Student: The target is a DUF4019 domain-containing protein from Enterobacterales, with this sequence: MKTFIRHLYIIIIIFTSCACSPINDEMAQNGVREFHYMYQQKNYAEIYSKTSNSFKSATTESEFINLLTTANNKNLGKLKSSRIKVKKKIHHIIGNNEVVLVYLSEFSNRIVYETFLFEDVKGTMELKGYNYESLN

The starting design is a 75-residue minibinder: QPSPYSFVFPDKASAKSAVRLWKRLGLGPGESEQEASNRRALKKAGFDDEEIEEVLASDEDEDEDAYIELEEVDD

Folding the sequences together gives this model.
């Protein structure tokens, strides 16, 4: 019975490992650093090229470029500093896992909370949603 | 004032989840301004007024088909 119990134990470990898929929130945080870098370079088309298909269905490239152009030139200005405040990891039973990251970001004209929604698509974190909200 | 075009969320579930997170954490300049911004976000995502009131009345953070890990980062 020791061999049977050992095989049963191995099976239980395998199921537990499969049911608890890790979420790479560090990869999502790298996505934010890339977003901010491209924002500072005003390379909004590059940001858009890396968004998820869901994001692209929700807004066109021209709408997104206009949103960030207005942010950089008028509403927010240049990014001065940013620090993470919240990590929310969403493990879906069906569908891709998601990460929500909230940053407290100081821009030249405003201090905002930035919210980033990422989707894990085949091991790559793709931007699925974006929001900023002014504190002042 | 808060930006009027600061959000892109691809579906109602994503928008609802984000708004509930903002409410739970008290993010934003003040209750009336944050509430107005939250309502605009839900409206843009396709919720009607009755649905918006239902979303804002509930504190429920979880989808029954999801497991959620939440971490608030202190400095």
């Amino acid at each position: 019975m020791k061999t049977f119990i050992r095989h049963l134990y191995i099976i239980i470990i395998i199921f537990t490992s499969c049911a608890c898929s890790p979420i790479n929130d560090e990869m999502a945080q790298n996505g934010v650093r890339e977003f901010h870098y491209m924002y500072q370079q005003k390379n909004y088309a590059e940001i858009y090229s890396k968004t998820s298909n869901s994001f692209k269905s929700a807004t066109t490239e021209s709408e997104f470029i206009n949103l960030l152009t207005t942010a950089n030139n008028k509403n927010l200005g240049k990014l001065k500093s940013s620090r993470i405040k919240v990590k929310k990891k969403i493990h879906h039973i069906i569908g891709n896992n998601e990460v929500v990251l909230v940053y407290l970001s100081e821009f030249s004209n405003r201090i905002v909370y930035e919210t980033f929604l990422f989707e894990d698509v085949k091991g790559t974190m793709e931007l699925k949603g974006y929001n900023y909200e002014s504190l002042n | 004032q808060p930006s009027p075009y600061s959000f892109v969320f691809p579906d109602k579930a994503s928008a609802k989840s984000a708004v509930r997170l903002w409410k739970r954490l008290g993010l934003g300049p003040g209750e009336s301004e944050q509430e107005a911004s939250n309502r605009r976000a839900l409206k843009k995502a396709g919720f009607d007024d009755e649905e918006i009131e239902e979303v804002l009345a509930s504190d429920e953070d979880e989808d029954e088909d999801a497991y959620i890990e939440l971490e608030e980062v202190d400095d």

Where do they meet?

Tutor: Every structure and binding outcome here is a computed prediction, with no experimental measurement behind it. The binder's first strand pairs with the target's backbone at Tyr130 and Tyr132, while its second runs along target Lys85 to Ile93. Its first helix lays Leu21, Trp22 and Leu25 over a target surface that includes Val86, Lys88 and Thr115. This design begins as the parent sequence, the running best against which each candidate is judged.

Student: What do P4A in the first strand and S17R in the first helix do?

Tutor: They are predicted to improve binding greatly, and both enter the parent sequence. Binder Pro4 has no stable contact, whereas Ala4 touches target Asn75 and Arg110 and pairs its backbone with Ser134. Alanine has the backbone NH that proline lacks, which may help extend the strand pairing. Binder position 17 trades a hydrogen bond to target Lys88 for a salt bridge with Glu98. Either replacement could drive the gain.

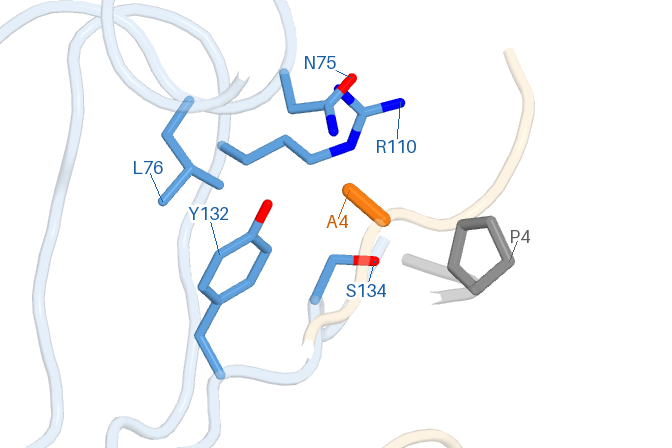
P4A near target Asn75, Arg110 and Ser134, with the old binder laid onto the new pose, the old side chain gray, the new one orange and target residues blue. Dashes in these pictures mark polar contacts in a single prediction; a bond that most other predictions lack is treated as absent in the text.

Student: What about F9L and G28V in loops, with R17Y?

Tutor: That candidate is a far poorer predicted binder, with no reliable placement. In the parent sequence, Phe9 rests against target Leu117, Gly129 and Asn131, while Gly28 only grazes the target. Losing the Phe9 ring or the charge facing target Glu98 could be responsible.

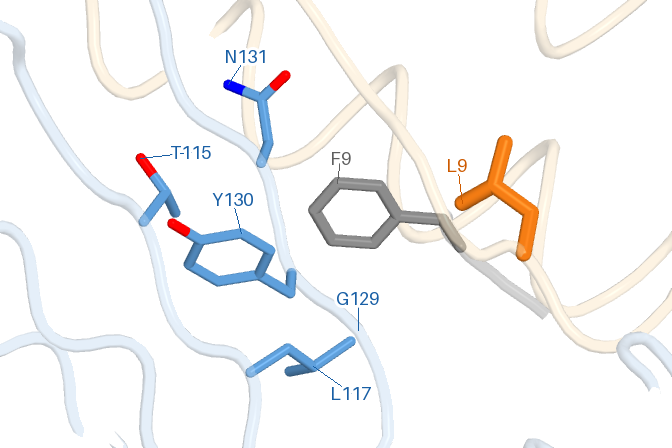
F9L beside target Leu117, Gly129 and Asn131.

Student: And L27W and D65V in loops, with E69Y in the second strand?

Tutor: The calculation strongly disfavors them and leaves the pose uncertain. Binder Leu27 originally meets target Val102 and Tyr113, where tryptophan may be too bulky. Binder Asp65 pairs its backbone with target Ile93, and binder Glu69 lies against target Lys89 and hydrogen-bonds to His91, a setting that plausibly suits an acid.

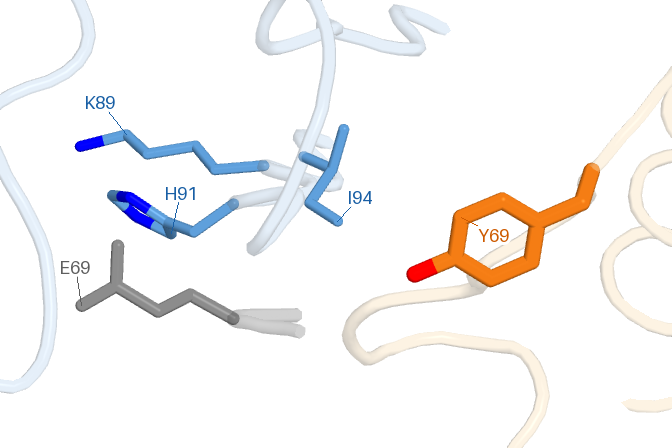
E69Y laid onto the earlier pose, near target Lys89 and His91.

Student: How do Y5I and S6K fare in the first strand?

Tutor: They are predicted to impair binding severely. Binder position 5 still touches target Glu133, but Lys6 loses serine's hydrogen bonds to target Asn131 and Tyr132, and binder Ala4 loses its pairing with target Ser134. The strand appears to loosen.

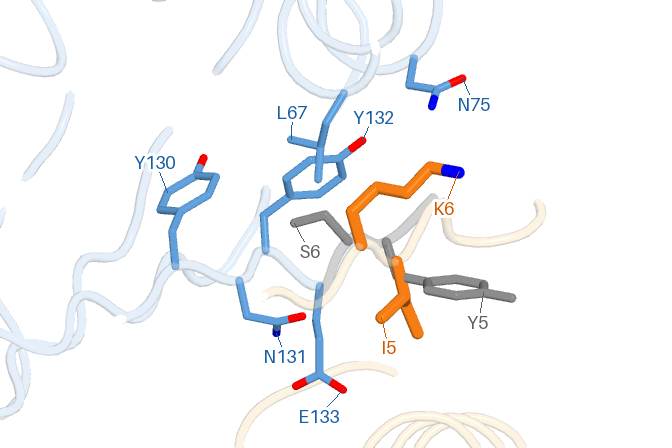
S6K and Y5I with target Leu67, Asn131, Tyr132 and Glu133.

Student: What if the first helix takes R17A and W22F?

Tutor: Predicted binding is much poorer, and no dependable pose emerges. Alanine cannot form the salt bridge to target Glu98, and phenylalanine lacks the ring NH with which binder Trp22 can hydrogen-bond to target Thr115. Either loss might matter.

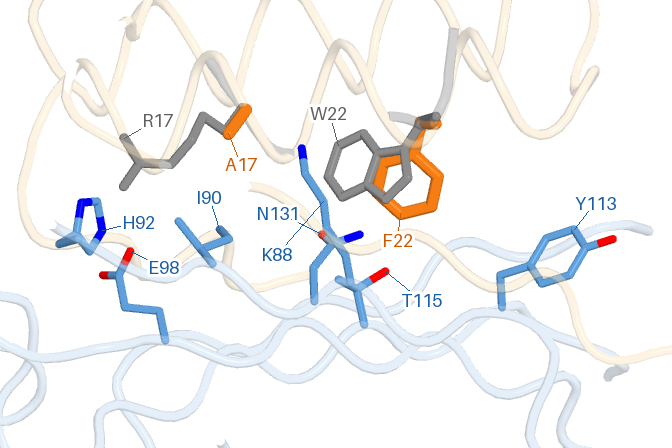
W22F and R17A with target Glu98, Thr115 and Asn131.

Student: What about Q1W at the terminus, L25I in the first helix and A66N in the second strand?

Tutor: Predicted binding is essentially unchanged, so the parent sequence stays. Binder Trp1 gives up glutamine's contact with target Arg110, binder Ile25 still meets target Val86, and binder Asn66 adds a hydrogen bond to target His92. Gains and losses may cancel.

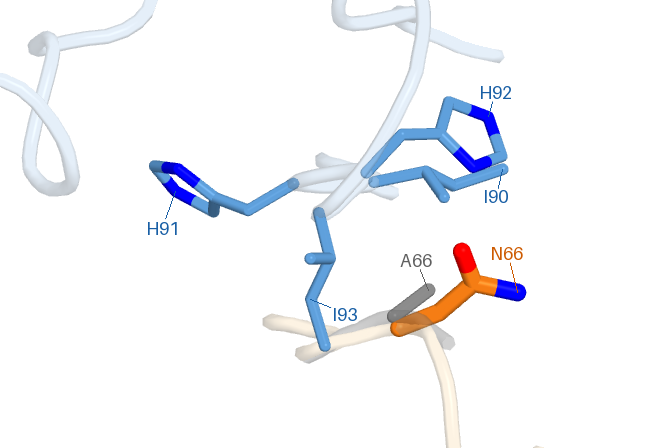
A66N beside target Ile90 and His92.

Student: And A4T with L21I in the first helix?

Tutor: The pair is disfavored by the calculation. Binder Thr4 keeps the backbone pairing with target Ser134 but loses Arg110, perhaps because a branched side chain fits less well. Binder Ile21 adds target Val100 to its neighbors, while binder Arg40 loses its salt bridge to target Glu133.

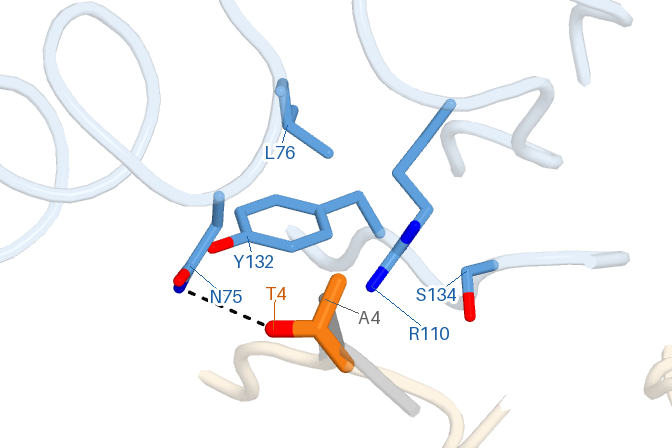
A4T among target Asn75, Arg110 and Ser134.

Student: What comes of Y5M and A66Q in the strands, with S14D in the first helix?

Tutor: This is a much poorer predicted binder, without a trustworthy pose. Beforehand, binder Tyr5 touches target Glu133, binder Ala66 meets target His92, and binder Ser14 skims target Leu117. A charge near that leucine could be costly, but these contacts don't identify the cause.

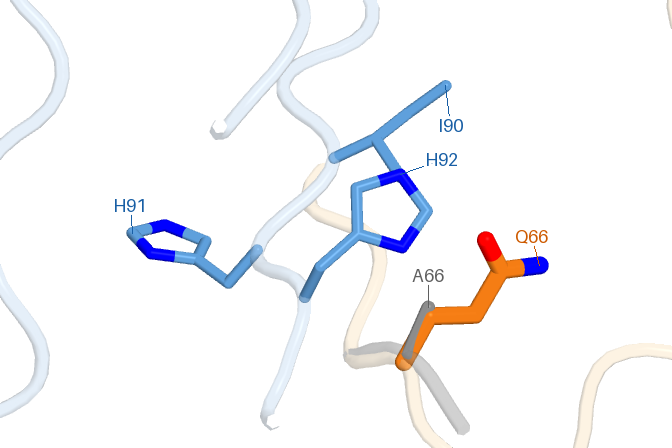
A66Q near target Ile90, His91 and His92.

Student: How about S6D together with F9L?

Tutor: They are predicted to impair binding. Binder Asp6 keeps its backbone bonds but loses serine's side-chain hydrogen bond to target Tyr132. Binder Leu9 leaves the patch that phenylalanine covers and only brushes target Ala58, suggesting that the flat ring fits better.

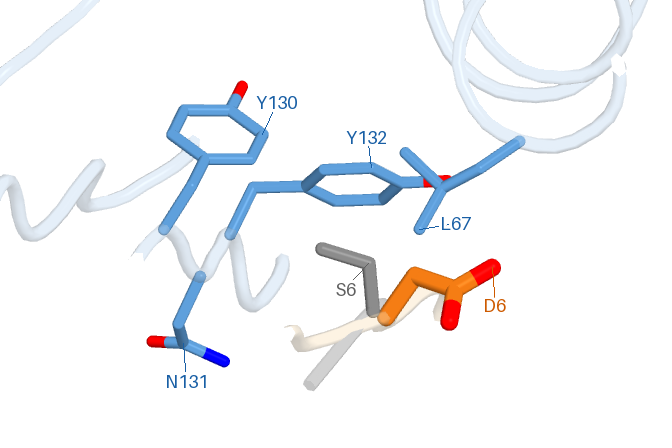
S6D with target Leu67, Asn131 and Tyr132.

Student: What do A4K and V73K, one in each strand, do?

Tutor: They are heavily disfavored by the calculation. Binder Lys4 keeps its pairing with target Ser134 but loses Asn75 and Arg110. Binder Val73 nestles against target Lys87, and lysine there brings like charges together. Crowding and repulsion are both plausible.

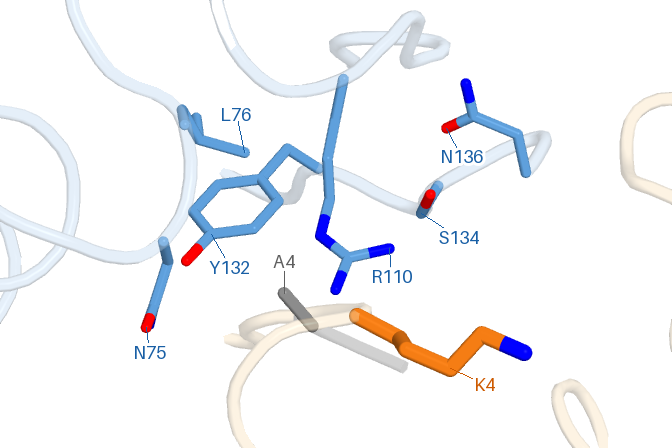
A4K with target Asn75, Arg110 and Ser134.

Student: And S3P, just before the first strand, with A4E and S14T?

Tutor: Predicted binding falls sharply, and the binder has no convincing position. The original serines make only glancing contact, so I suspect the larger, charged residue replacing binder Ala4, although the new proline could also distort the backbone.

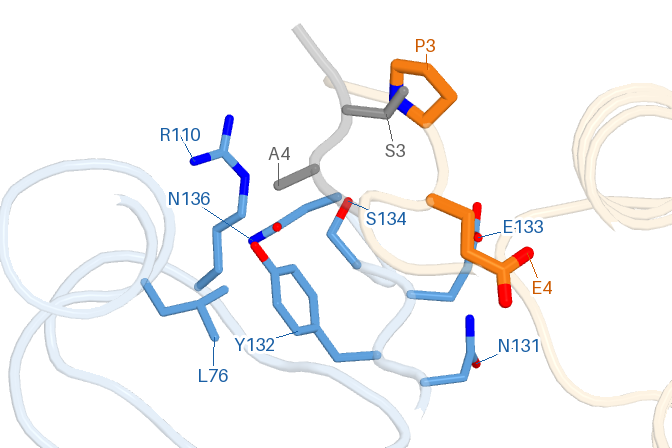
A4E and S3P laid onto the earlier pose, near target Arg110, Glu133 and Ser134.

Student: What about Y5F, with E69K and L70K in the second strand?

Tutor: That candidate is a far poorer predicted binder, and its pose is unresolved. In the parent sequence, Glu69 and Leu70 lie against target Lys89 and Lys88, so the new lysines would probably be repelled. The effect of removing binder Tyr5's hydroxyl can't be separated out.

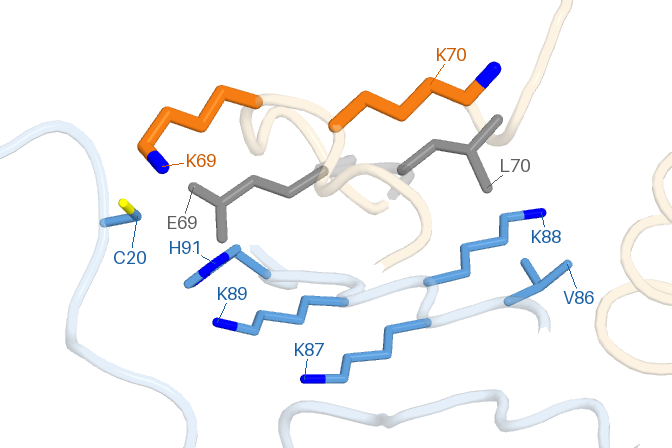
E69K and L70K laid onto the earlier pose, near target Lys87, Lys88 and Lys89.

Student: How do D65L and E69R fare?

Tutor: The calculation disfavors them strongly, again without a reliable complex. Both remove acids from the binder segment that follows the target's lysine-rich strand, and arginine would put a positive charge beside target Lys89.

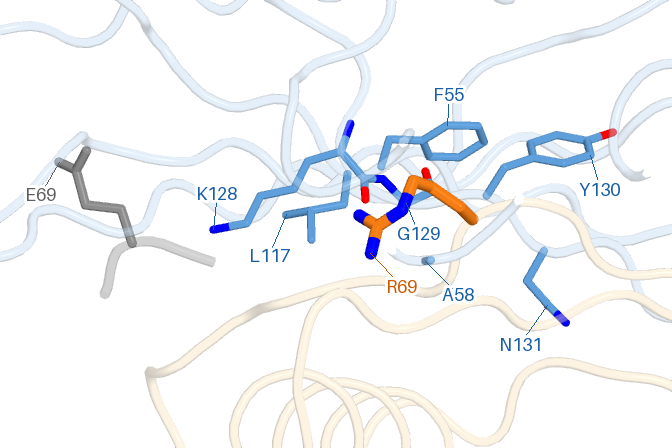
The E69R variant laid onto the earlier pose, with target Phe55, Leu117 and Tyr130 among the residues drawn.

Student: What happens with S6L, F9L and P10L, in the first strand and following loop?

Tutor: They are predicted to impair binding greatly, leaving no credible pose. The binder residues they replace meet target Leu67 and Tyr132, the Leu117 patch, and Ser54 and Lys128, respectively. Hydrophobic bulk apparently cannot substitute for their shapes.

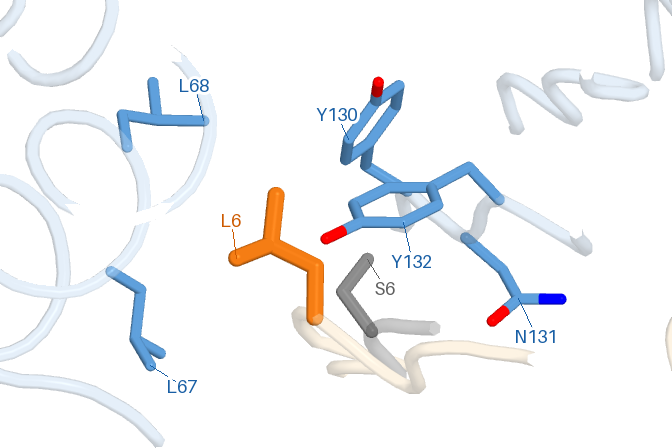
S6L near target Leu67, Asn131 and Tyr132.

Student: And S6A, with P2A and D61E in loops?

Tutor: This is a better predicted binder, and it becomes the parent sequence. Binder Ala6 keeps the backbone bonds and the contacts with target Leu67 and Tyr132, so serine's hydroxyl seems dispensable. Binder Ala2 retains a backbone hydrogen bond to target Arg110, and binder Glu61 retains the salt bridge to target Lys88. These contacts don't explain the gain.

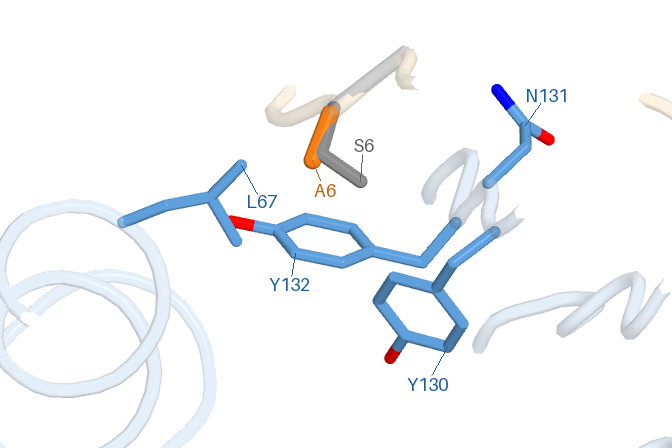
S6A beside target Leu67, Asn131 and Tyr132.

Student: What about the loop replacements G26M and D65N?

Tutor: They are strongly disfavored by the calculation. Binder Asn65 keeps the backbone bond to target Ile93, and binder Met26 reaches target Val102 and Tyr113, which glycine does not. However, binder Leu21 loses target Val86 and Lys88, and binder Trp22 loses its bond to target Thr115. The new contact may come at the price of shifting the helix.

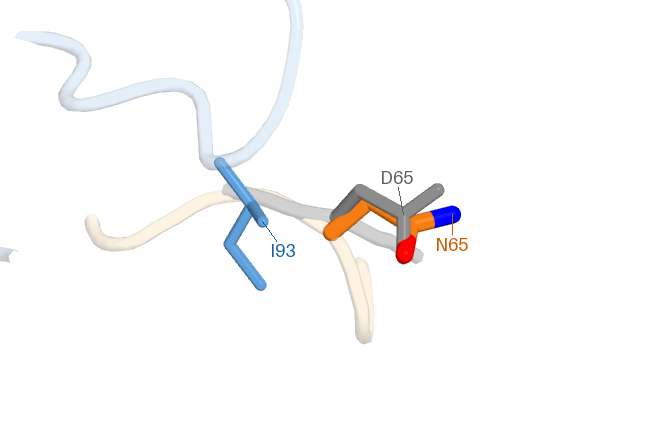
D65N next to target Ile93.

Student: How do F9E, W22L and E69D turn out?

Tutor: They make a far poorer predicted binder that cannot be placed reliably. The aromatic rings beside target Asn131 disappear, as does the side-chain donor to target Thr115. Aspartate keeps the charge at binder position 69 but may be too short for the salt bridge to target Lys89.

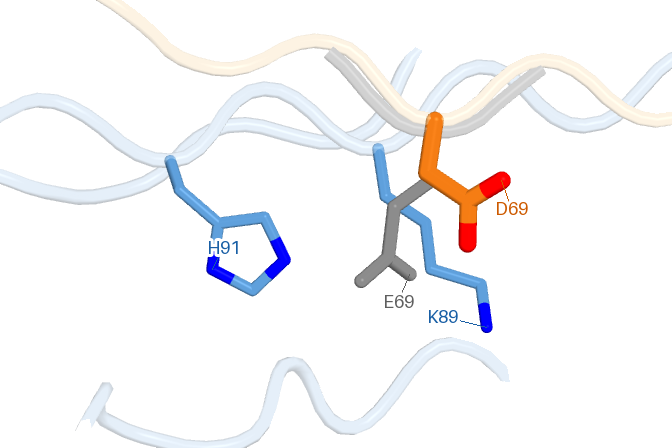
E69D with target Lys89 and His91.

Student: And N38E with K44A in the second helix?

Tutor: The calculation favors them, and both are kept. Neither position has a lasting target contact before or after. Elsewhere, binder Phe7 gains target Asn131 and binder Pro10 gains target Leu117, while binder Phe9 loses target Leu117 and Gly129. A more negative binder might suit this lysine-rich site, but the contacts offer no clear explanation.

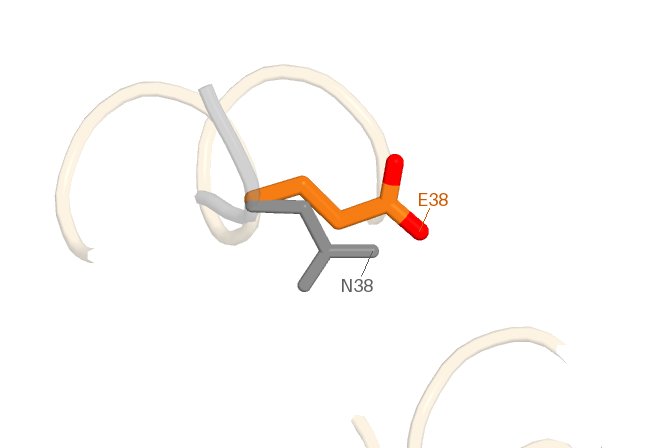
N38E, with no target residue close enough to be drawn.

Student: Which design is best overall?

Tutor: The one carrying P2A, P4A, S6A, S17R, N38E, K44A and D61E. It is a far better predicted binder than the start, with a confidently modelled interface: QASAYAFVFPDKASAKRAVRLWKRLGLGPGESEQEASERRALKAAGFDDEEIEEVLASDEEEDEDAYIELEEVDD

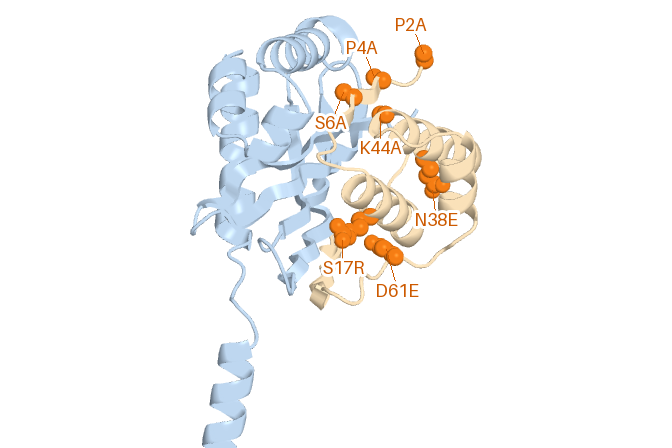
The final complex, with the target pale blue, the binder pale orange and side chains that differ from the start as orange spheres.

Student: So what does this target want from a binder?

Tutor: The predictions favor backbone pairing along two target strands. Binder positions 4, 6 and 8 pair with target Ser134, Tyr132 and Tyr130, with small side chains preferred at 4 and 6, and Val8 against target Phe55. Binder positions 65, 67, 69, 71 and 73 follow target Ile93 back to Lys85, where glutamates and nonpolar side chains complement the lysines.

Between those strands, the favored designs keep aromatic Phe9, the hydrogen-bonding ring of Trp22, leucines at 21, 25 and 27, and Gly26. They also keep Arg17, although its salt bridge is absent from the final interface, whereas binder Arg40 still pairs with target Glu133.

The predictions argue against bulk or charge at binder positions 4 and 6, positive charges facing the target's lysines, and new contacts that unseat the first helix. Because every candidate combines replacements, these preferences remain inferences about individual positions.